Substitutions in a minibinder designed against an NtrC family response regulator

The target was a DNA-binding response regulator of the NtrC family, of which the sequence used may represent a single domain. The binding site comprised its helical C-terminal segment and nearby residues from earlier in the chain.

Target sequence: MKTRVLLVDDEQQFVEQLSERLKIRDYDVSVCFSGEEAVENIRQYLYDVVILDVAMPGMDGNEVLKRIKQHRPLTEVIMLTGHATVESAIDGMKQGAFDYLMKPCDTEELVKKIHNAYQRKAEQEERIRAAKTERYSTSPWSALEDK

Starting binder, 94 residues: SDDDEKKRKKIKEELMKPIVQEIFVETDELEPENNLTQDEALLILQIAVILGYLILKYVMDKYPGMDPKIVLKIVIKFVKIFFKILDKIIKANR

This is the structural model for those sequences.
């Protein structure tokens, strides 16, 4: 199964180029060009890793990060930041982002961070599923209580 | 007897673990292939867990002397068939 990656950045040419580079690396890549679009996609679909620009018109990256963590606590977020927004990316780290990376970003460095973020998500998910396996094994009807 | 019922319950609990693990695998495969929402995937998972348990209970009650490894294979086969049929139903309604 391919790692599901969502790219969120208002700079269309950058997103398309980065998307193609990640697709070559066998990622399942989706793109959003605004924070509002990203929040809607996160509500409907599961992603393993979100690569999230800090500075966007309208809903900024830290607001998107907050929404992601509220709806999808296991989804990992890597912030992309420029020099002017480094403080905002550091604030994102305090709010649960996995890591950040400066723009322009090295694709190999980004790929390494995506791998590590996916590993943390997979480990957390395995612990949750182990707990559910134990609960469903002793109380199968309790599965209906999950939300 | 009480001891026989306790042994059967423990066997059911142990067999239910790999059944649930298979349901997670099947749900993980079904979800992206059909673009399921989180709510849809959760509902399918819940149904599959209950259905897997009811099939397990039925097979163990019907065939009390059957080797638990064989019981597990039968239930796993039904779980896989359920997901295969469900995938076809979802695609047919697109």
């Amino acid at each position: 199964m391919k790692t599901r990656v969502l790219l969120v950045d208002d700079e269309q040419q950058f997103v398309e180029q980065l998307s193609e580079r990640l697709k070559i690396r066998d990622y399942d890549v989706s793109v959003c060009f605004s924070g509002e679009e990203a929040v809607e996609n996160i509500r409907q679909y599961l992603y393993d890793v979100v690569i999230l620009d800090v500075a966007m018109p309208g809903m900024d990256g830290n607001e998107v990060l907050k929404r992601i963590k509220q709806h999808r606590p296991l989804t990992e977020v890597i912030m992309l930041t420029g020099h002017a927004t480094v403080e905002s990316a550091i604030d994102g780290m305090k709010q649960g982002a996995f890591d950040y990376l400066m723009k322009p970003c090295d694709t190999e460095e980004l790929v390494k961070k995506i791998h590590n973020a996916y590993q943390r998500k997979a480990e957390q998910e395995e612990r949750i599923r182990a707990a559910k396996t134990e609960r469903y094994s002793t109380s199968p009807w309790s599965a209906l209580e999950d939300k | 007897s009480d001891d026989d019922e306790k042994k059967r319950k423990k066997i059911k609990e142990e067999l239910m673990k790999p059944i649930v693990q298979e349901i997670f695998v099947e749900t993980d495969e079904l979800e992206p292939e059909n673009n399921l929402t989180q709510d849809e995937a959760l509902l399918i998972l819940q149904i599959a867990v209950i259905l897997g348990y009811l099939i397990l209970k039925y097979v163990m009650d019907k065939y009390p002397g059957m080797d638990p490894k064989i019981v597990l294979k039968i239930v796993i086969k039904f779980v896989k068939i359920f997901f295969k049929i469900l995938d076809k139903i979802i695609k047919a309604n697109r």

All structures and binding outcomes were computed, so they are plausible estimates rather than measurements. Initially, binder helix 1 lay along target Arg129 to Thr138, while helix 2 met target Gln44, Arg72 and the stretch from Tyr136 to Lys147. Each variant was built from and compared with the reference, the best design up to that point.

Under F24I and Y53F, predicted binding to the target was far worse. In the reference, binder Phe24 on helix 1 rested against target Arg129 and Lys132, and binder Tyr53 on helix 2 against target Pro140. The variant could not be placed reliably, leaving its contacts and the responsible substitution unknown.

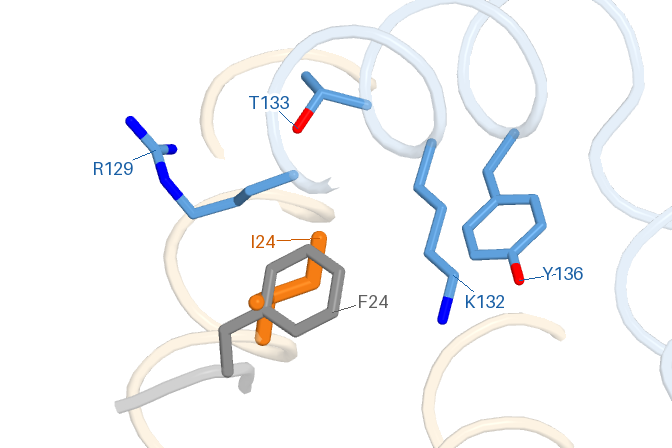
F24I near target Arg129, Lys132, Thr133 and Tyr136, with the old side chain in gray, the new one in orange and target residues in blue. These views use one predicted model apiece and draw its polar contacts as dashes; the description keeps to bonds found in a majority of the models.

Computed affinity following M16Y and Q21H turned out much lower. Binder Tyr16 touched target Ser137 as methionine had, while His21 lost glutamine's marginal contact with target Thr133. Binder Lys12 gained contacts, including a salt bridge to target Glu134, but packing on target Thr138 by binder Glu13 and on target Ala143 by binder Gln46 was lost, suggesting an unfavorable shift of the interface.

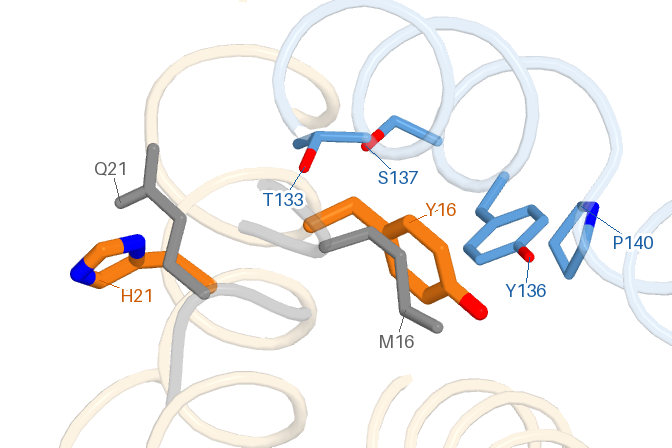
M16Y and Q21H near target Thr133, Tyr136, Ser137 and Pro140.

The M16R and P32L variant was expected to bind far more weakly than the reference. Binder Met16 had leaned on target Ser137, and binder Pro32 had grazed target Met1, but no dependable complex emerged for the variant. Position 16 may prefer methionine to larger, more polar residues, although it never changed alone.

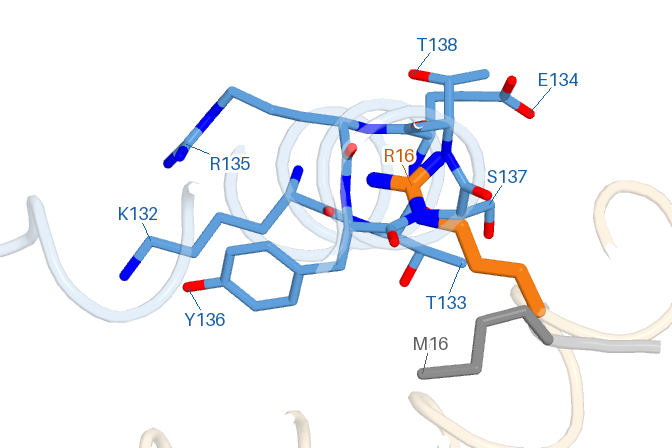
M16R, overlaid on the reference pose, beside target Lys132 to Thr138.

Under E13W and I50M, modelled binding was much poorer. Binder Trp13 kept glutamate's contact with target Thr138. Binder Met50 retained target Trp141 and Leu144 and, like binder Val49, newly reached target Pro140. The contacts did not explain the decline, but added packing evidently did not guarantee a better design.

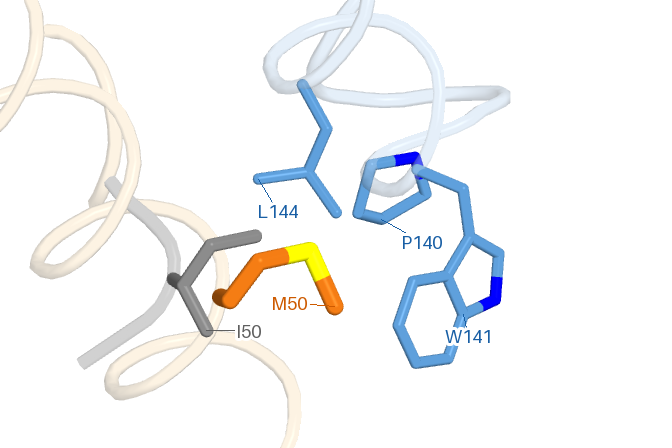
I50M beside target Pro140, Trp141 and Leu144.

Predicted affinity following F24I and L45Q fell sharply. The substitutions removed the binder's ring from target Arg129 and Lys132 and replaced a leucine that skimmed target Tyr136. The resulting placement was uncertain, though a second setback involving F24I cast suspicion on the loss of the ring.

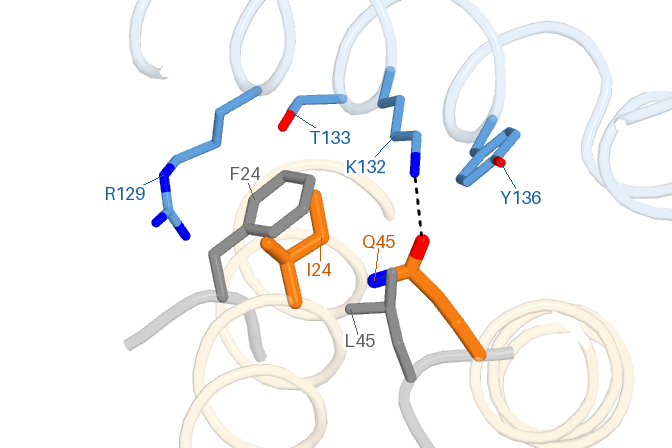
The F24I and L45Q variant near target Arg129, Lys132, Thr133 and Tyr136.

The K17N and D28S variant was predicted to bind much more weakly. Binder Lys17 had formed a salt bridge with target Glu134, and binder Asp28 another with target Arg129. Neutral replacements can form neither, which may explain why no trustworthy pose was found.

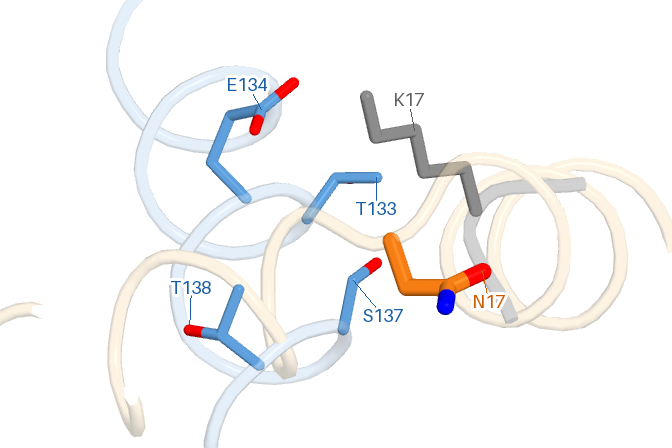
K17N, overlaid on the reference pose, near target Thr133, Glu134, Ser137 and Thr138.

Under P32Q and I50V, predicted binding was better, and both substitutions entered the reference. Where binder Pro32 had only brushed target Met1, the longer Gln32 lay against target Arg4. Binder Val50 kept isoleucine's contacts with target Trp141 and Leu144. The new contact, or removal of a proline from the helix end, may have helped, but the substitutions were not tested separately.

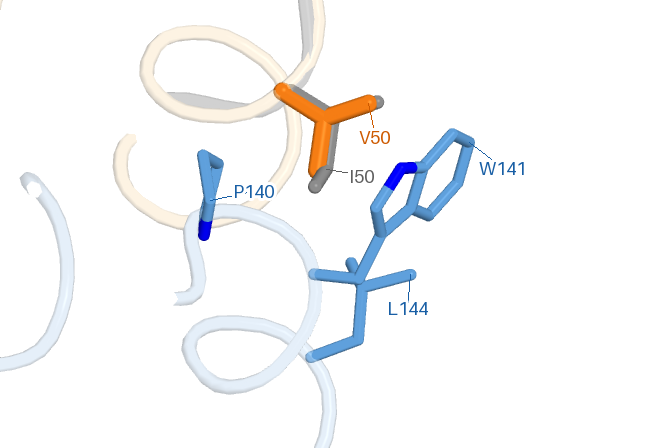
I50V beside target Pro140, Trp141 and Leu144.

Computed affinity following F24M and E29Y turned out far lower. Binder Met24 still met target Arg129 and Lys132 and added Tyr136, whereas binder Tyr29 lost glutamate's faint contact with target Met1. Among other rearrangements, binder Gln32 left target Arg4. A flexible methionine may stand in poorly for a flat ring against long basic side chains, though E29Y could also have been responsible.

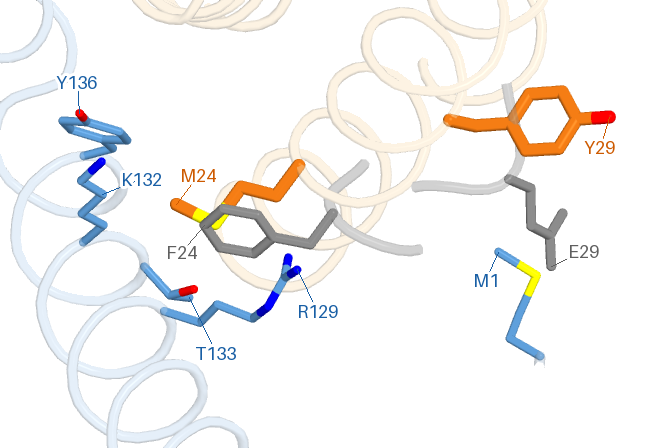
F24M and E29Y with target Met1, Arg129, Lys132, Thr133 and Tyr136.

The E31W and Q38W variant was expected to bind on par with the reference and was not retained. Binder position 31 exchanged a salt bridge with target Arg4 for packing on target Leu46. Binder position 38 kept its backbone hydrogen bond to target Gln44 and lay against target Arg72 instead of hydrogen bonding to it. The nonpolar contacts may have offset the lost polar ones and the departure of binder Gln32 from target Arg4.

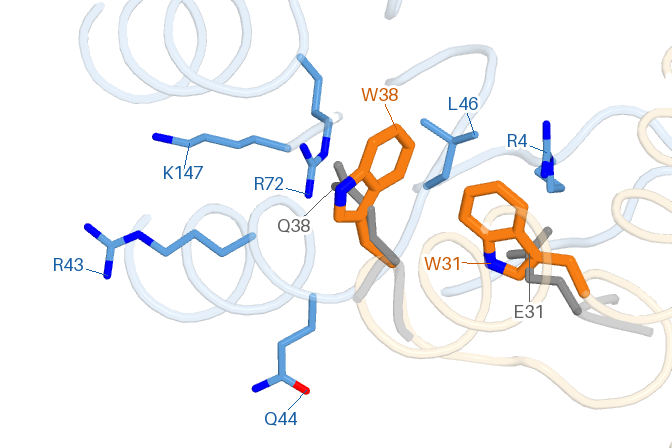
Q38W and E31W near target Arg4, Gln44, Leu46 and Arg72.

Under K17P and F24Y, modelled binding was essentially unaffected, and the reference stood. Binder Pro17 stayed against target Thr133 and Ser137 without the salt bridge to Glu134, suggesting that this bridge was dispensable. Binder Tyr24 lost target Lys132 but kept Arg129, consistent with a preference for an aromatic ring there.

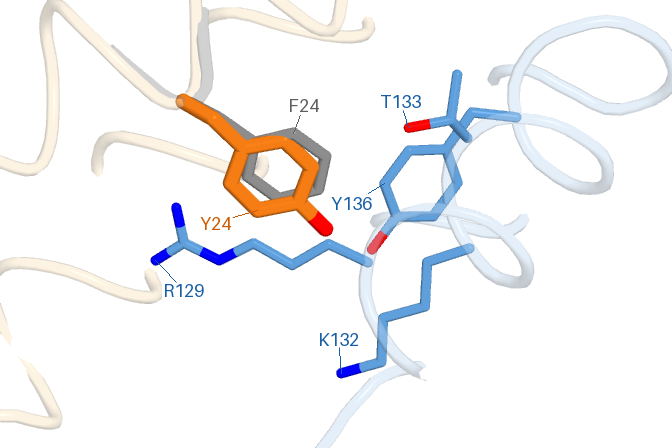
F24Y near target Arg129, Lys132, Thr133 and Tyr136.

Predicted affinity following F24I and E31D was much lower. Binder Ile24 retained only target Arg129, which lost its salt bridge to binder Asp28. The shorter binder Asp31 gave up the bridge to target Arg4 and scarcely reached Leu46. Because the variant containing E31W had tolerated losing the Arg4 bridge, F24I seemed the likelier cause.

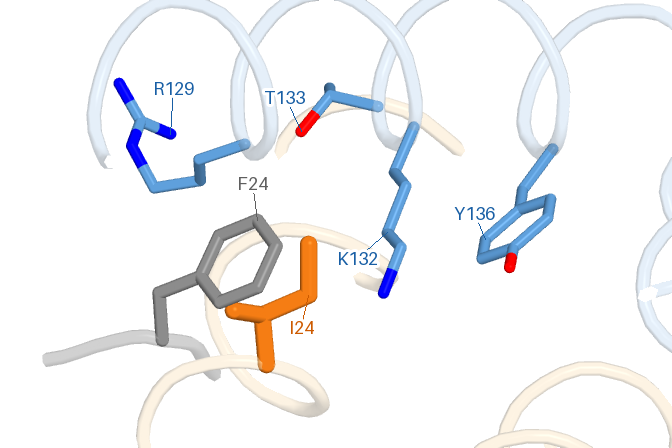
F24I near target Arg129, Lys132, Thr133 and Tyr136.

The N35K and V50I variant was predicted to bind more strongly and became the reference. In the binder's loop, Asn35 had made only glancing contact with target Tyr45, whereas the long, positive Lys35 formed a salt bridge with target Asp28. The restored binder Ile50 touched target Trp141 and Leu144 just as valine had, making the new charge pair the more plausible, though unproven, explanation.

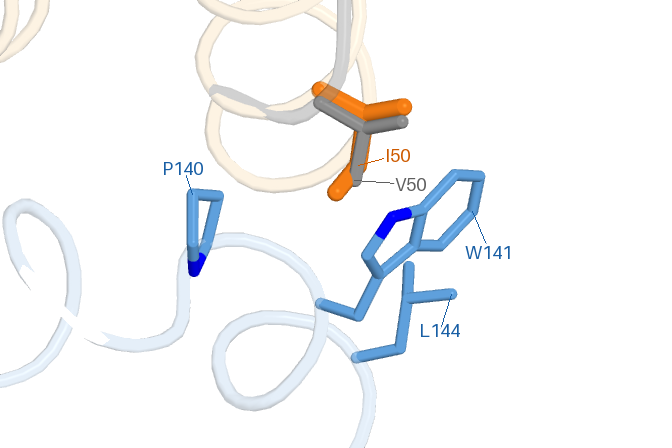
V50I beside target Pro140, Trp141 and Leu144.

Under E13Q and Y53F, computed binding was about the same, and neither was kept. Binder Gln13 preserved the contacts with target Ser137 and Thr138, and binder Phe53 that with target Pro140. Neither the charge nor the hydroxyl appeared important, which further implicated F24I in the first variant.

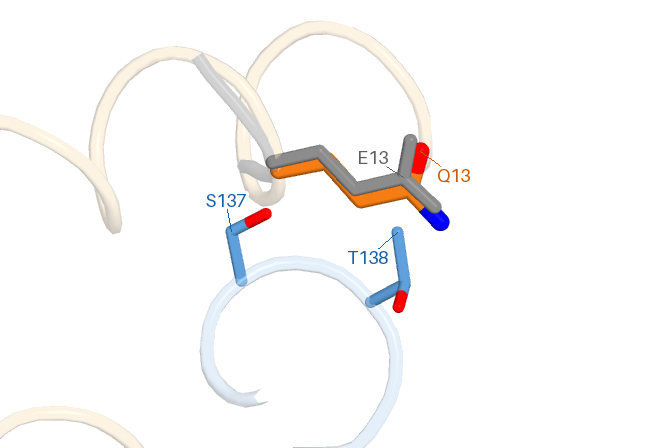
E13Q beside target Ser137 and Thr138.

Modelled affinity following E31Q and V49N turned out higher, and both were carried forward. Binder Gln31 lost the salt bridge to target Arg4, while binder Asn49 kept valine's contact with target Tyr136 but not Ala143. Binder Asp28 gained target Met1, and binder Gln38 lost its hydrogen bond to target Arg72. These changes, mostly losses, did not account for the improvement.

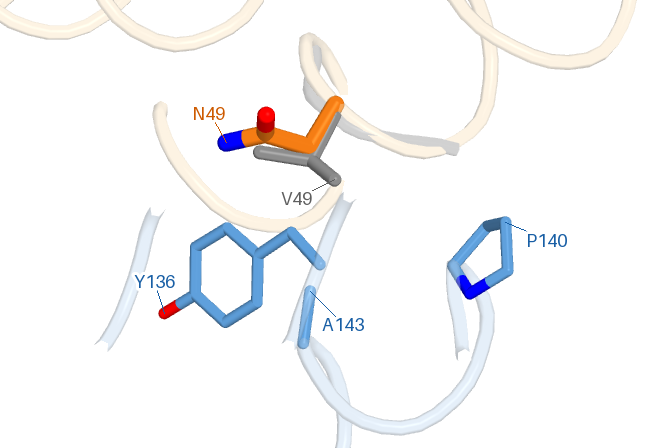
V49N near target Tyr136, Pro140 and Ala143.

The E13Q and Q38V variant was expected to bind more strongly than the reference and replaced it. Binder Gln13 again kept target Ser137 and Thr138. Binder Val38 preserved the backbone hydrogen bond to target Gln44 and the contacts with Leu46 and Arg72, and added packing on target Gln44 and Tyr45. Since E13Q had earlier appeared in a neutral variant, the fit of a compact hydrophobic residue at position 38 was the likelier source of the gain.

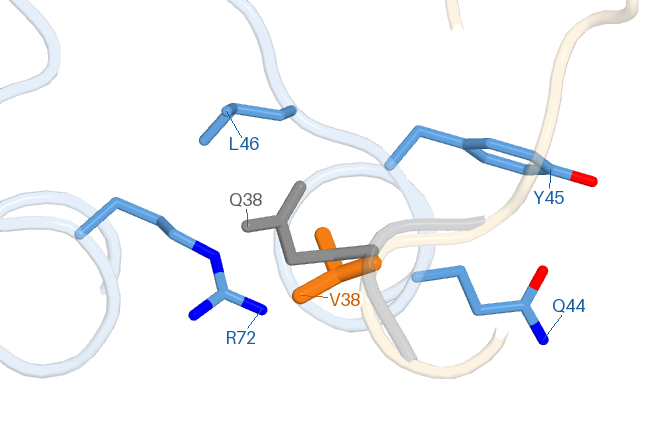
Q38V among target Gln44, Tyr45, Leu46 and Arg72.

This design was the best overall, with a confidently modelled interface and far better predicted binding than the start. It carried E13Q, E31Q, P32Q, N35K, Q38V and V49N, position 50 having returned to isoleucine.

Final binder: SDDDEKKRKKIKQELMKPIVQEIFVETDELQQENKLTVDEALLILQIANILGYLILKYVMDKYPGMDPKIVLKIVIKFVKIFFKILDKIIKANR

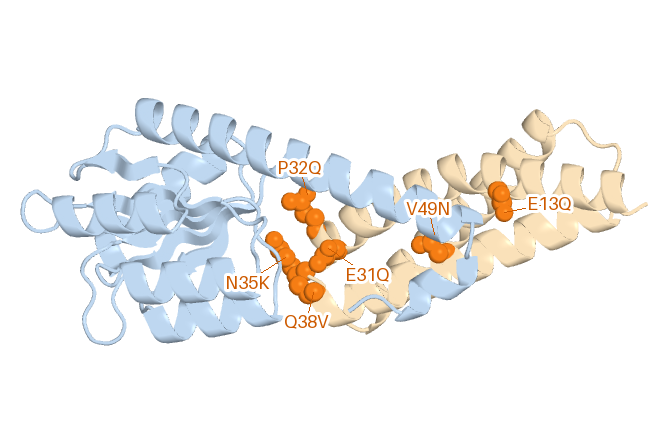
The final complex, with the target in pale blue, the binder in pale orange and side chains differing from the start as orange spheres.

On binder helix 1, the predictions favored an aromatic residue at position 24 against target Arg129, with binder Asp28 pairing with the same arginine, and probably methionine at position 16. Around the binder's loop they favored Gln32, which finally hydrogen bonded to target Asp28 and the backbone of target Lys2, and a positive residue at position 35 opposite that aspartate.

On binder helix 2, they favored valine at position 38 and isoleucine or valine at 50, facing target Trp141 and Leu144. They accepted asparagine at 49 and either tyrosine or phenylalanine at 53. Binder Leu42 and Gln46 held the target's C-terminal end but were never varied. Salt bridges from binder positions 17 and 31 appeared optional. With the caveat that all substitutions came in pairs, the predictions argued against isoleucine or methionine at 24, tyrosine or arginine at 16, tryptophan at 13 combined with methionine at 50, and removing the charges at 17 and 28 together.